This site on the DUF559 domain-containing protein from Hyphomonadaceae posed a mixed chemical problem: an antibody Fv had to accommodate acidic and basic side chains, exposed backbone groups and nonpolar residues, spread over helices, strands and loops. All structures and effects reported here came from a structure prediction model, and real binding may differ.

Target sequence: MTRRPDIHLARNLRQDMNAPEHVAWKALRGLRKYGFPVRRQHPIGGYVADFVVMSAQLVIEIDGSVHGSDGARQADAERQAYLESQGWEVLRIAAGDAMSGDYVFSLVSGKLGL

Starting design: VH: QVQLVQSGAEVKKPGSSVKVSCKASGGTSRNYRISWVRQAPGQGLEWMGWILLNGGFTNYAQKFQGRVIITADESSNTAYMELNSLKSEDTAVYYCAKEVLLLVVSGGSPSWSRVFIWGQGTMVTVSS VL: DIVLTQTPLSLPVSLGDQASISCRSSQSLLSSSGGSDLHWYLQKPGQSPKLLIYKVSNRFSGVPDRFSGSGSGTDFTLKISRVEAEDLGVYFCSQTFSLGRATFGAGTKLELK

Backbone model:
Amino acid sequence: MTRRPDIHLARNLRQDMNAPEHVAWKALRGLRKYGFPVRRQHPIGGYVADFVVMSAQLVIEIDGSVHGSDGARQADAERQAYLESQGWEVLRIAAGDAMSGDYVFSLVSGKLGL
Amino acid sequence: QVQLVQSGAEVKKPGSSVKVSCKASGGTSRNYRISWVRQAPGQGLEWMGWILLNGGFTNYAQKFQGRVIITADESSNTAYMELNSLKSEDTAVYYCAKEVLLLVVSGGSPSWSRVFIWGQGTMVTVSS
Amino acid sequence: DIVLTQTPLSLPVSLGDQASISCRSSQSLLSSSGGSDLHWYLQKPGQSPKLLIYKVSNRFSGVPDRFSGSGSGTDFTLKISRVEAEDLGVYFCSQTFSLGRATFGAGTKLELK
Repeated sequence: MTRRPDIHLARNLRQDMNAPEHVAWKALRGLRKYGFPVRRQHPIGGYVADFVVMSAQLVIEIDGSVHGSDGARQADAERQAYLESQGWEVLRIAAGDAMSGDYVFSLVSGKLGL
Repeated sequence: QVQLVQSGAEVKKPGSSVKVSCKASGGTSRNYRISWVRQAPGQGLEWMGWILLNGGFTNYAQKFQGRVIITADESSNTAYMELNSLKSEDTAVYYCAKEVLLLVVSGGSPSWSRVFIWGQGTMVTVSS
Repeated sequence: DIVLTQTPLSLPVSLGDQASISCRSSQSLLSSSGGSDLHWYLQKPGQSPKLLIYKVSNRFSGVPDRFSGSGSGTDFTLKISRVEAEDLGVYFCSQTFSLGRATFGAGTKLELK
């Protein structure tokens, strides 16, 4: 008896790819020419980071949970603490702010010292 | 306890090159970034670049692009900085500085802070 | 490029005085994990910089409690409640908000009157 978990996983991944993440990706891919290629949906330990810049040990998270529950806030804190303990710097960008590609590019470029 | 030991002082002629080593020991850190920073006599600190020991990624200050080469030997936990085409203005103490993570506990939610631990410095004198 | 501006550049004191050193950042240093990515180092004559205070207000191991730091975002202050002879030297602020480029204040020389 075989379930089709790939369909549910793909649906969940597509549901997680919202407009702010798409706008951010379009802006962030422009960092490649400056020596900072960006990867999407990168696994780190048991987590999947929205974006990473391997050459700078930077995780970029698009934070859409401005009204999250206490459980969601605790899980976010545990996730960030884990990533930091592994040597990653975490930059969180509110989903509303991520709707401006210029803002995302400027903020991340500043974080990278460009 | 992380410790950084640098190679000894050097006297160089203009036009030559210098290669300074920095061996890191102690500590268990997944942050592998080592920066090179210099300080001319009586002056402030000037960042030159960094290297990630794991993977060898580098980033150079534009002032030094093309003259500085930062390398590493991960097996010996040692970083190197080579500065070419030396001029008298390059006379300085050259420091390596390793990023380490320090725990910050503020009322319950721990976080990590990146700070520098510095080597002892290497004096490089460029004179004719 | 994040510019750190320290004031004063020279701070003459008598032993036992309170001292106050300012660092202003051209950009906010507020990190996603909370707090600001600003640190203080002391460089005594002939020595390398040594970490004093990290992430604004946290004293490094072995640093006496007469040292305190405060501030947020762009404006930061280091205070010494009672200056001792061993505190003399040059104080630097430094930021680690930018991962591609470390920057430092110009330094504040704490010296006897």

Numbering is sequential along each chain. Binder residues are marked HC (heavy chain) or LC (light chain), and unmarked residues belong to the target. Initially, the HC loops met S55 to Q57 and the region from E84 to E89, while LC CDR1 hydrogen-bonded to the backbone of V90 and R92, and LC CDR3 reached K111 to G113.

When D to Y at LC position 37 and S to V at LC position 98 were introduced, the predicted complex was much tighter. LC D37 had placed a negative charge beside E89, whereas the tyrosine hydrogen-bonded to that glutamate and lay against it. This relief of repulsion plausibly outweighed two lost backbone contacts, the hydrogen bonds from LC S98 to G113 and LC G100 to L112. LC V98 only grazed G110 to G113. This mutant became the working design.

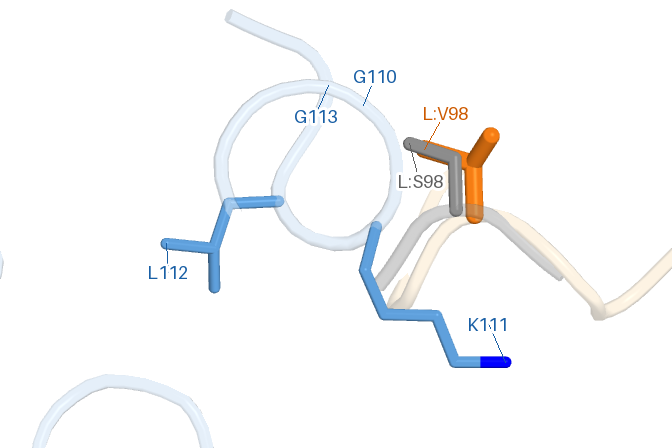
S to V at LC position 98 beside G110 to G113, with the old side chain gray, the new one orange and target residues blue. In every panel, a dashed line is a polar contact in that particular model; the description keeps to bonds found in a majority of the models.

What W to S at HC position 112 and V to T at LC position 98 did was greatly reduce predicted binding. In CDR3, HC W112 had covered E84 and S85, bonding to E84 through its backbone. The serine bonded to the G87 backbone instead, LC T98 rested on G113, and the binder shifted, bringing HC W50 onto G35 and F36. Removing the large ring may have cost the loop an anchor.

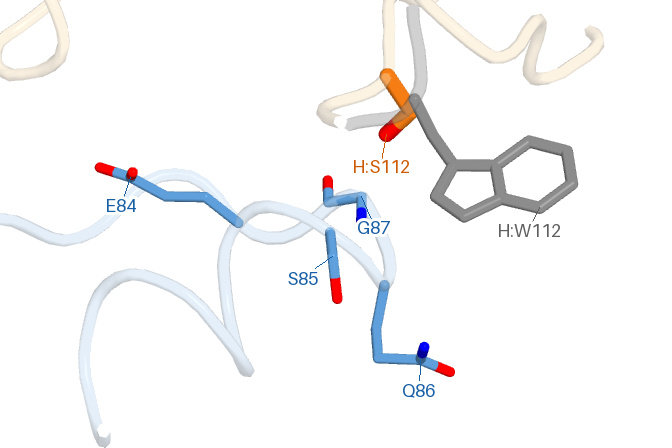
W to S at HC position 112 near E84 to G87, with the old binder superposed on the new pose.

With R to K at HC position 30 and L to I at LC position 99, the mutant's modelled grip was tighter than before. HC K30 lay against Q86, as the arginine had. LC I99 kept the leucine's contacts with L58 and E89 and its backbone hydrogen bond with K111, but packed against A56 in place of K111. Its branching may have suited that nonpolar patch better. Both mutations were carried forward.

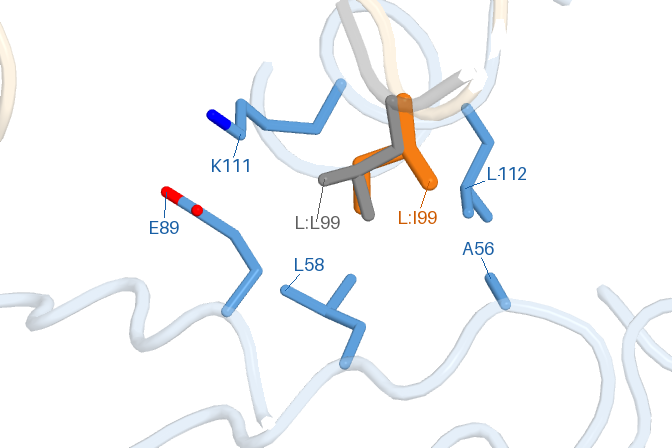
L to I at LC position 99, with A56, L58, E89 and K111.

Per the model, F to T at HC position 57 with I to Y at LC position 99 probably impaired recognition severely. The mutant could not be placed reliably, so its contacts were unknown. Tyrosine may have been too bulky for the space by A56 and L58, and the HC ring that had rested on S55 was also gone.

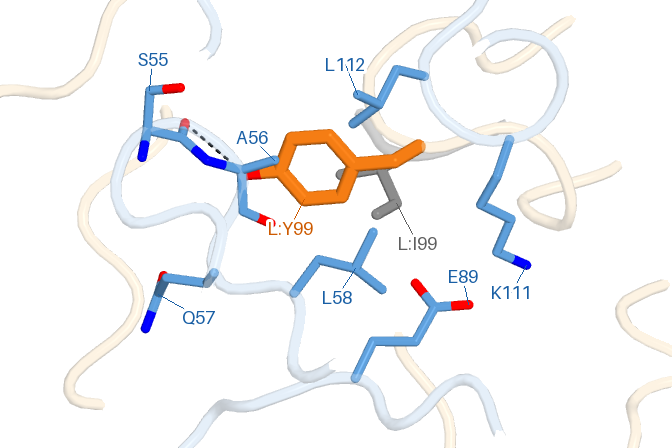
I to Y at LC position 99, with S55 to L58, E89 and K111.

When L to R at HC position 101 and W to R at HC position 112 were introduced, the computed complex was much weaker. HC R101 exchanged the leucine's contact with S85 for a salt bridge to E89 and a hydrogen bond to the G87 backbone. HC R112 scarcely reached E84 and S85, and HC R114 now lay near the similarly charged K111. The new polar contacts apparently could not replace packing on the helix.

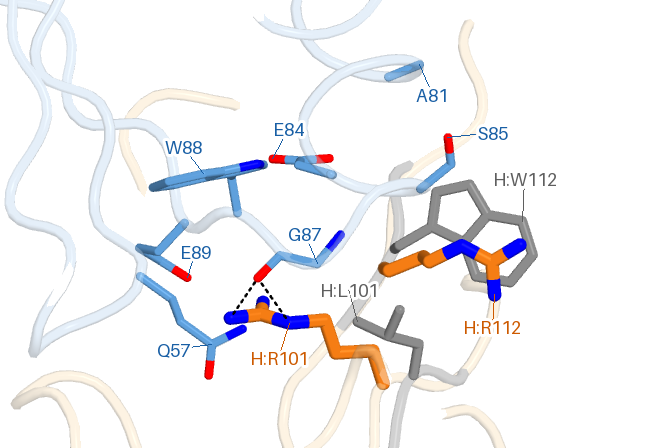
L to R at HC position 101 and W to R at HC position 112, with E84, S85, G87 and E89.

The effect of R to K at HC position 33 and I to M at LC position 99 was to reduce predicted binding sharply. The shorter lysine lost the arginine's hydrogen bond to the A56 backbone. Methionine contacted E89 and K111 but left A56 and L58, so both mutations loosened the same region. Packing of LC S32 on R92 and LC F97 on K111 also disappeared.

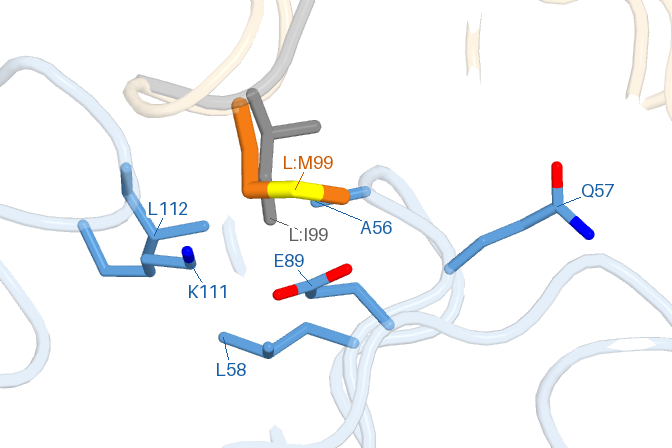
I to M at LC position 99, with A56, L58, E89 and K111.

With S to G at HC position 109 and I to E at LC position 99, the expected grip was far looser than before. No dependable arrangement of the complex emerged. HC S109 had only brushed A77, so the likelier cause was a carboxylate placed beside nonpolar L58 and acidic E89.

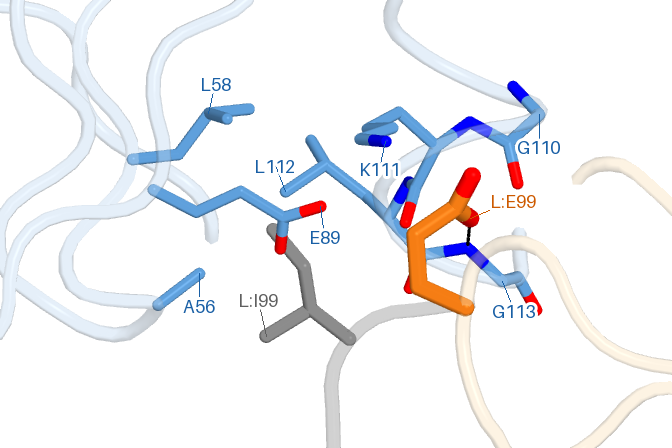
I to E at LC position 99, with A56, L58, E89 and G110 to G113.

Per the model, S to T at HC position 111 with S to A at LC position 33 probably left recognition about as it was. Both sites were peripheral in the working design: HC position 111 skimmed E84 before and after, and LC position 33 likewise skimmed Q80. LC S32 lost its hydrogen bond to the V90 backbone without evident cost. Neither mutation was kept.

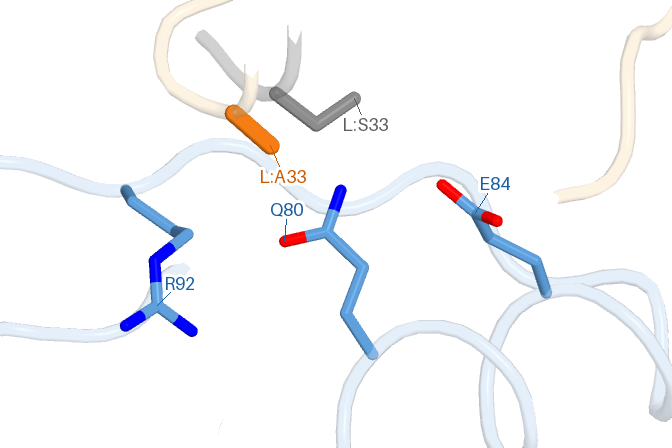
S to A at LC position 33, with Q80, E84 and R92.

When Y to I at HC position 32 and S to R at LC position 32 were introduced, the predicted complex was weaker. The arginine kept a hydrogen bond to the R92 backbone and reached Y103, but gave up the serine's bond to V90 and its packing on R92. HC I32 lost a faint contact with Q57, and HC K30 left Q86 as HC N31 engaged Q57 and Q86. The small serine may have fitted the strand better, although either chain could have been responsible.

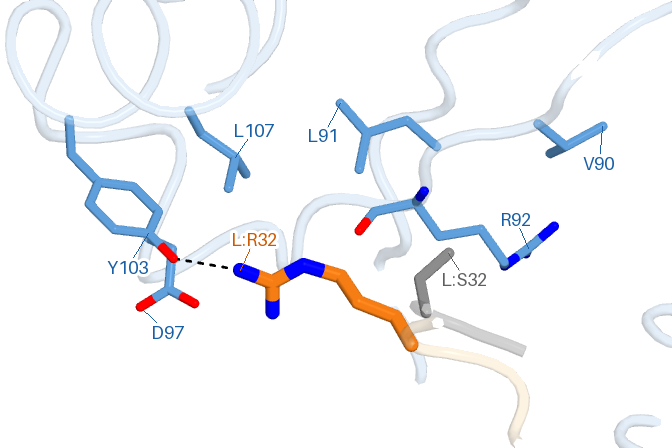
S to R at LC position 32, with V90, R92 and Y103.

What E to A at HC position 99 and I to L at LC position 99 did was greatly lower computed binding. Restoring leucine gave up A56 while keeping L58, E89 and the backbone bond with K111. HC position 99 had no stable target contact in either form. The contacts did not explain so large a loss, though the glutamate may have supported the shape of HC CDR3.

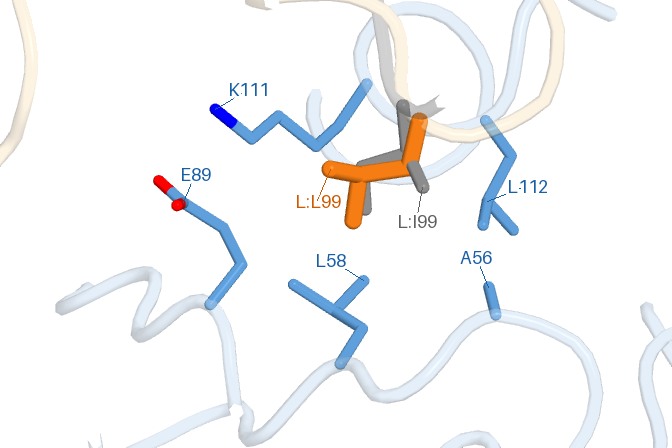
I to L at LC position 99, with A56, L58, E89 and K111.

With W to Y at HC position 112 and Y to E at LC position 37, the modelled grip was much looser than before. HC Y112 still covered E84 and S85 but lacked the backbone hydrogen bond to E84. LC E37 lost the tyrosine's bond and packing with E89, and probably restored the repulsion present in the starting design.

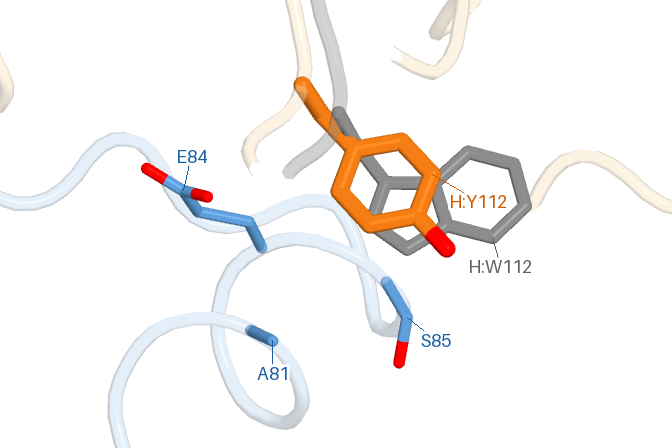
W to Y at HC position 112, with A81, E84 and S85.

Per the model, P to K at HC position 110 with F to Y at LC position 97 probably enhanced recognition. The lysine, like the proline, only grazed A81, and the tyrosine kept the phenylalanine's packing and backbone hydrogen bond with K111. These unchanged contacts left the gain unexplained. Both mutations entered the working design.

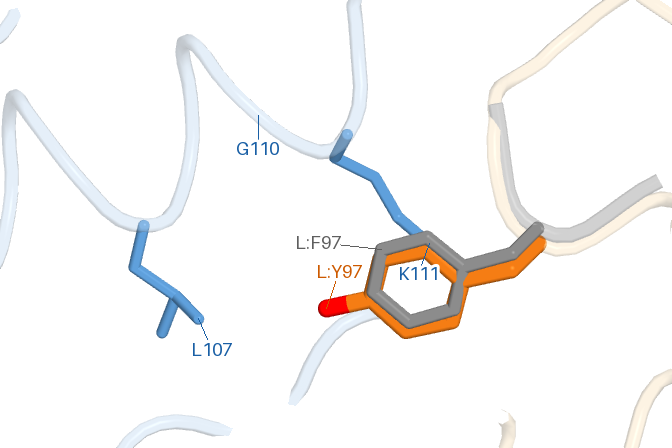
F to Y at LC position 97, with L107, G110 and K111.

When W to Y at HC position 112 and Y to G at LC position 37 were introduced, the predicted complex was weaker. Here HC Y112 preserved the tryptophan's contacts, including the backbone bond, while glycine left E89 without its tyrosine partner. This suggested that LC Y37 contributed useful contacts of its own, beyond replacing a negative charge.

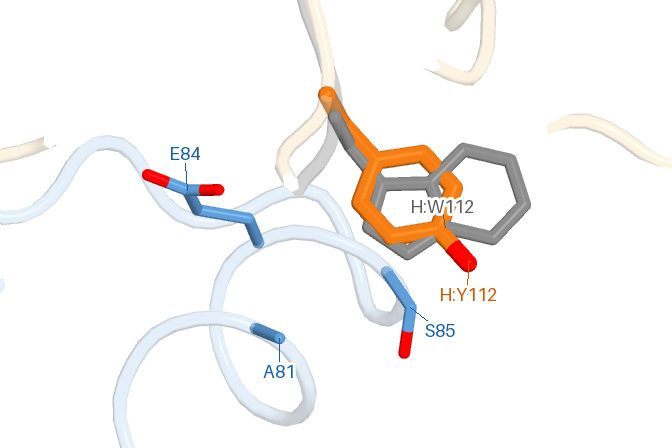
W to Y at HC position 112, beside A81, E84 and S85.

The effect of L to E at HC position 101 and R to F at HC position 114 was to reduce expected binding greatly. HC L101 had rested on S85, and HC R114 had formed a salt bridge with E89 and a hydrogen bond to the G87 backbone. The mutant's placement was too uncertain to assign contacts. Removing a positive charge and adding a negative one plausibly disfavored this acidic surface.

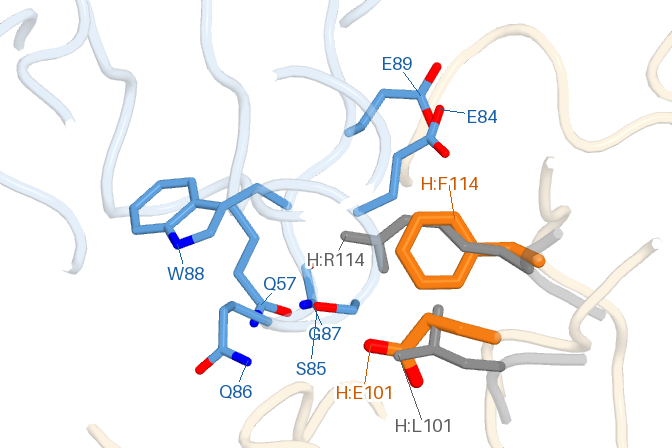
L to E at HC position 101 and R to F at HC position 114 near E84 to E89, with the mutant superposed on the earlier design's pose.

The best design overall combined HC K30 and HC K110 with LC Y37, LC Y97, LC V98 and LC I99. It was predicted to bind far better than the starting design, with a confidently modelled interface.

Final design: VH: QVQLVQSGAEVKKPGSSVKVSCKASGGTSKNYRISWVRQAPGQGLEWMGWILLNGGFTNYAQKFQGRVIITADESSNTAYMELNSLKSEDTAVYYCAKEVLLLVVSGGSKSWSRVFIWGQGTMVTVSS VL: DIVLTQTPLSLPVSLGDQASISCRSSQSLLSSSGGSYLHWYLQKPGQSPKLLIYKVSNRFSGVPDRFSGSGSGTDFTLKISRVEAEDLGVYFCSQTYVIGRATFGAGTKLELK

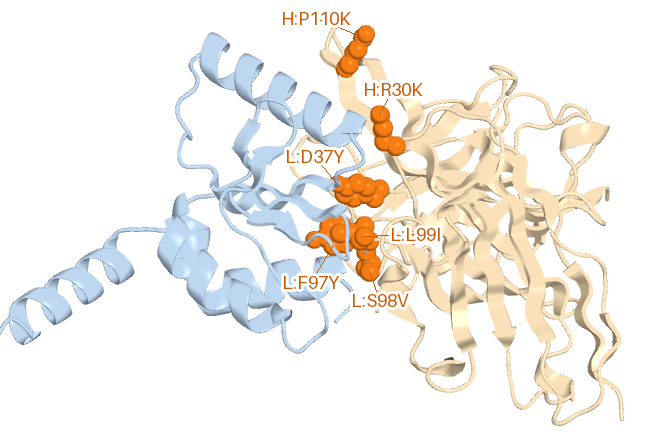
The final complex, with the target pale blue, the binder pale orange and side chains that differ from the start as orange spheres.

The predictions favored surrounding E89 with a neutral aromatic hydrogen-bond donor at LC position 37, an arginine at HC position 114, and an isoleucine at LC position 99 that also reached A56 and L58. They favored tryptophan at HC position 112 and leucine at HC position 101 against the helix bearing E84 and S85, and an aromatic residue at LC position 97 against K111. Exposed backbone at A56 and R92 was served by the long HC R33 and the small LC S32, respectively.

They disfavored acidic residues near E89, serine or arginine at HC position 112, and tyrosine, methionine or glutamate at LC position 99. Because every mutant carried two mutations, these preferences for single positions remained inferences.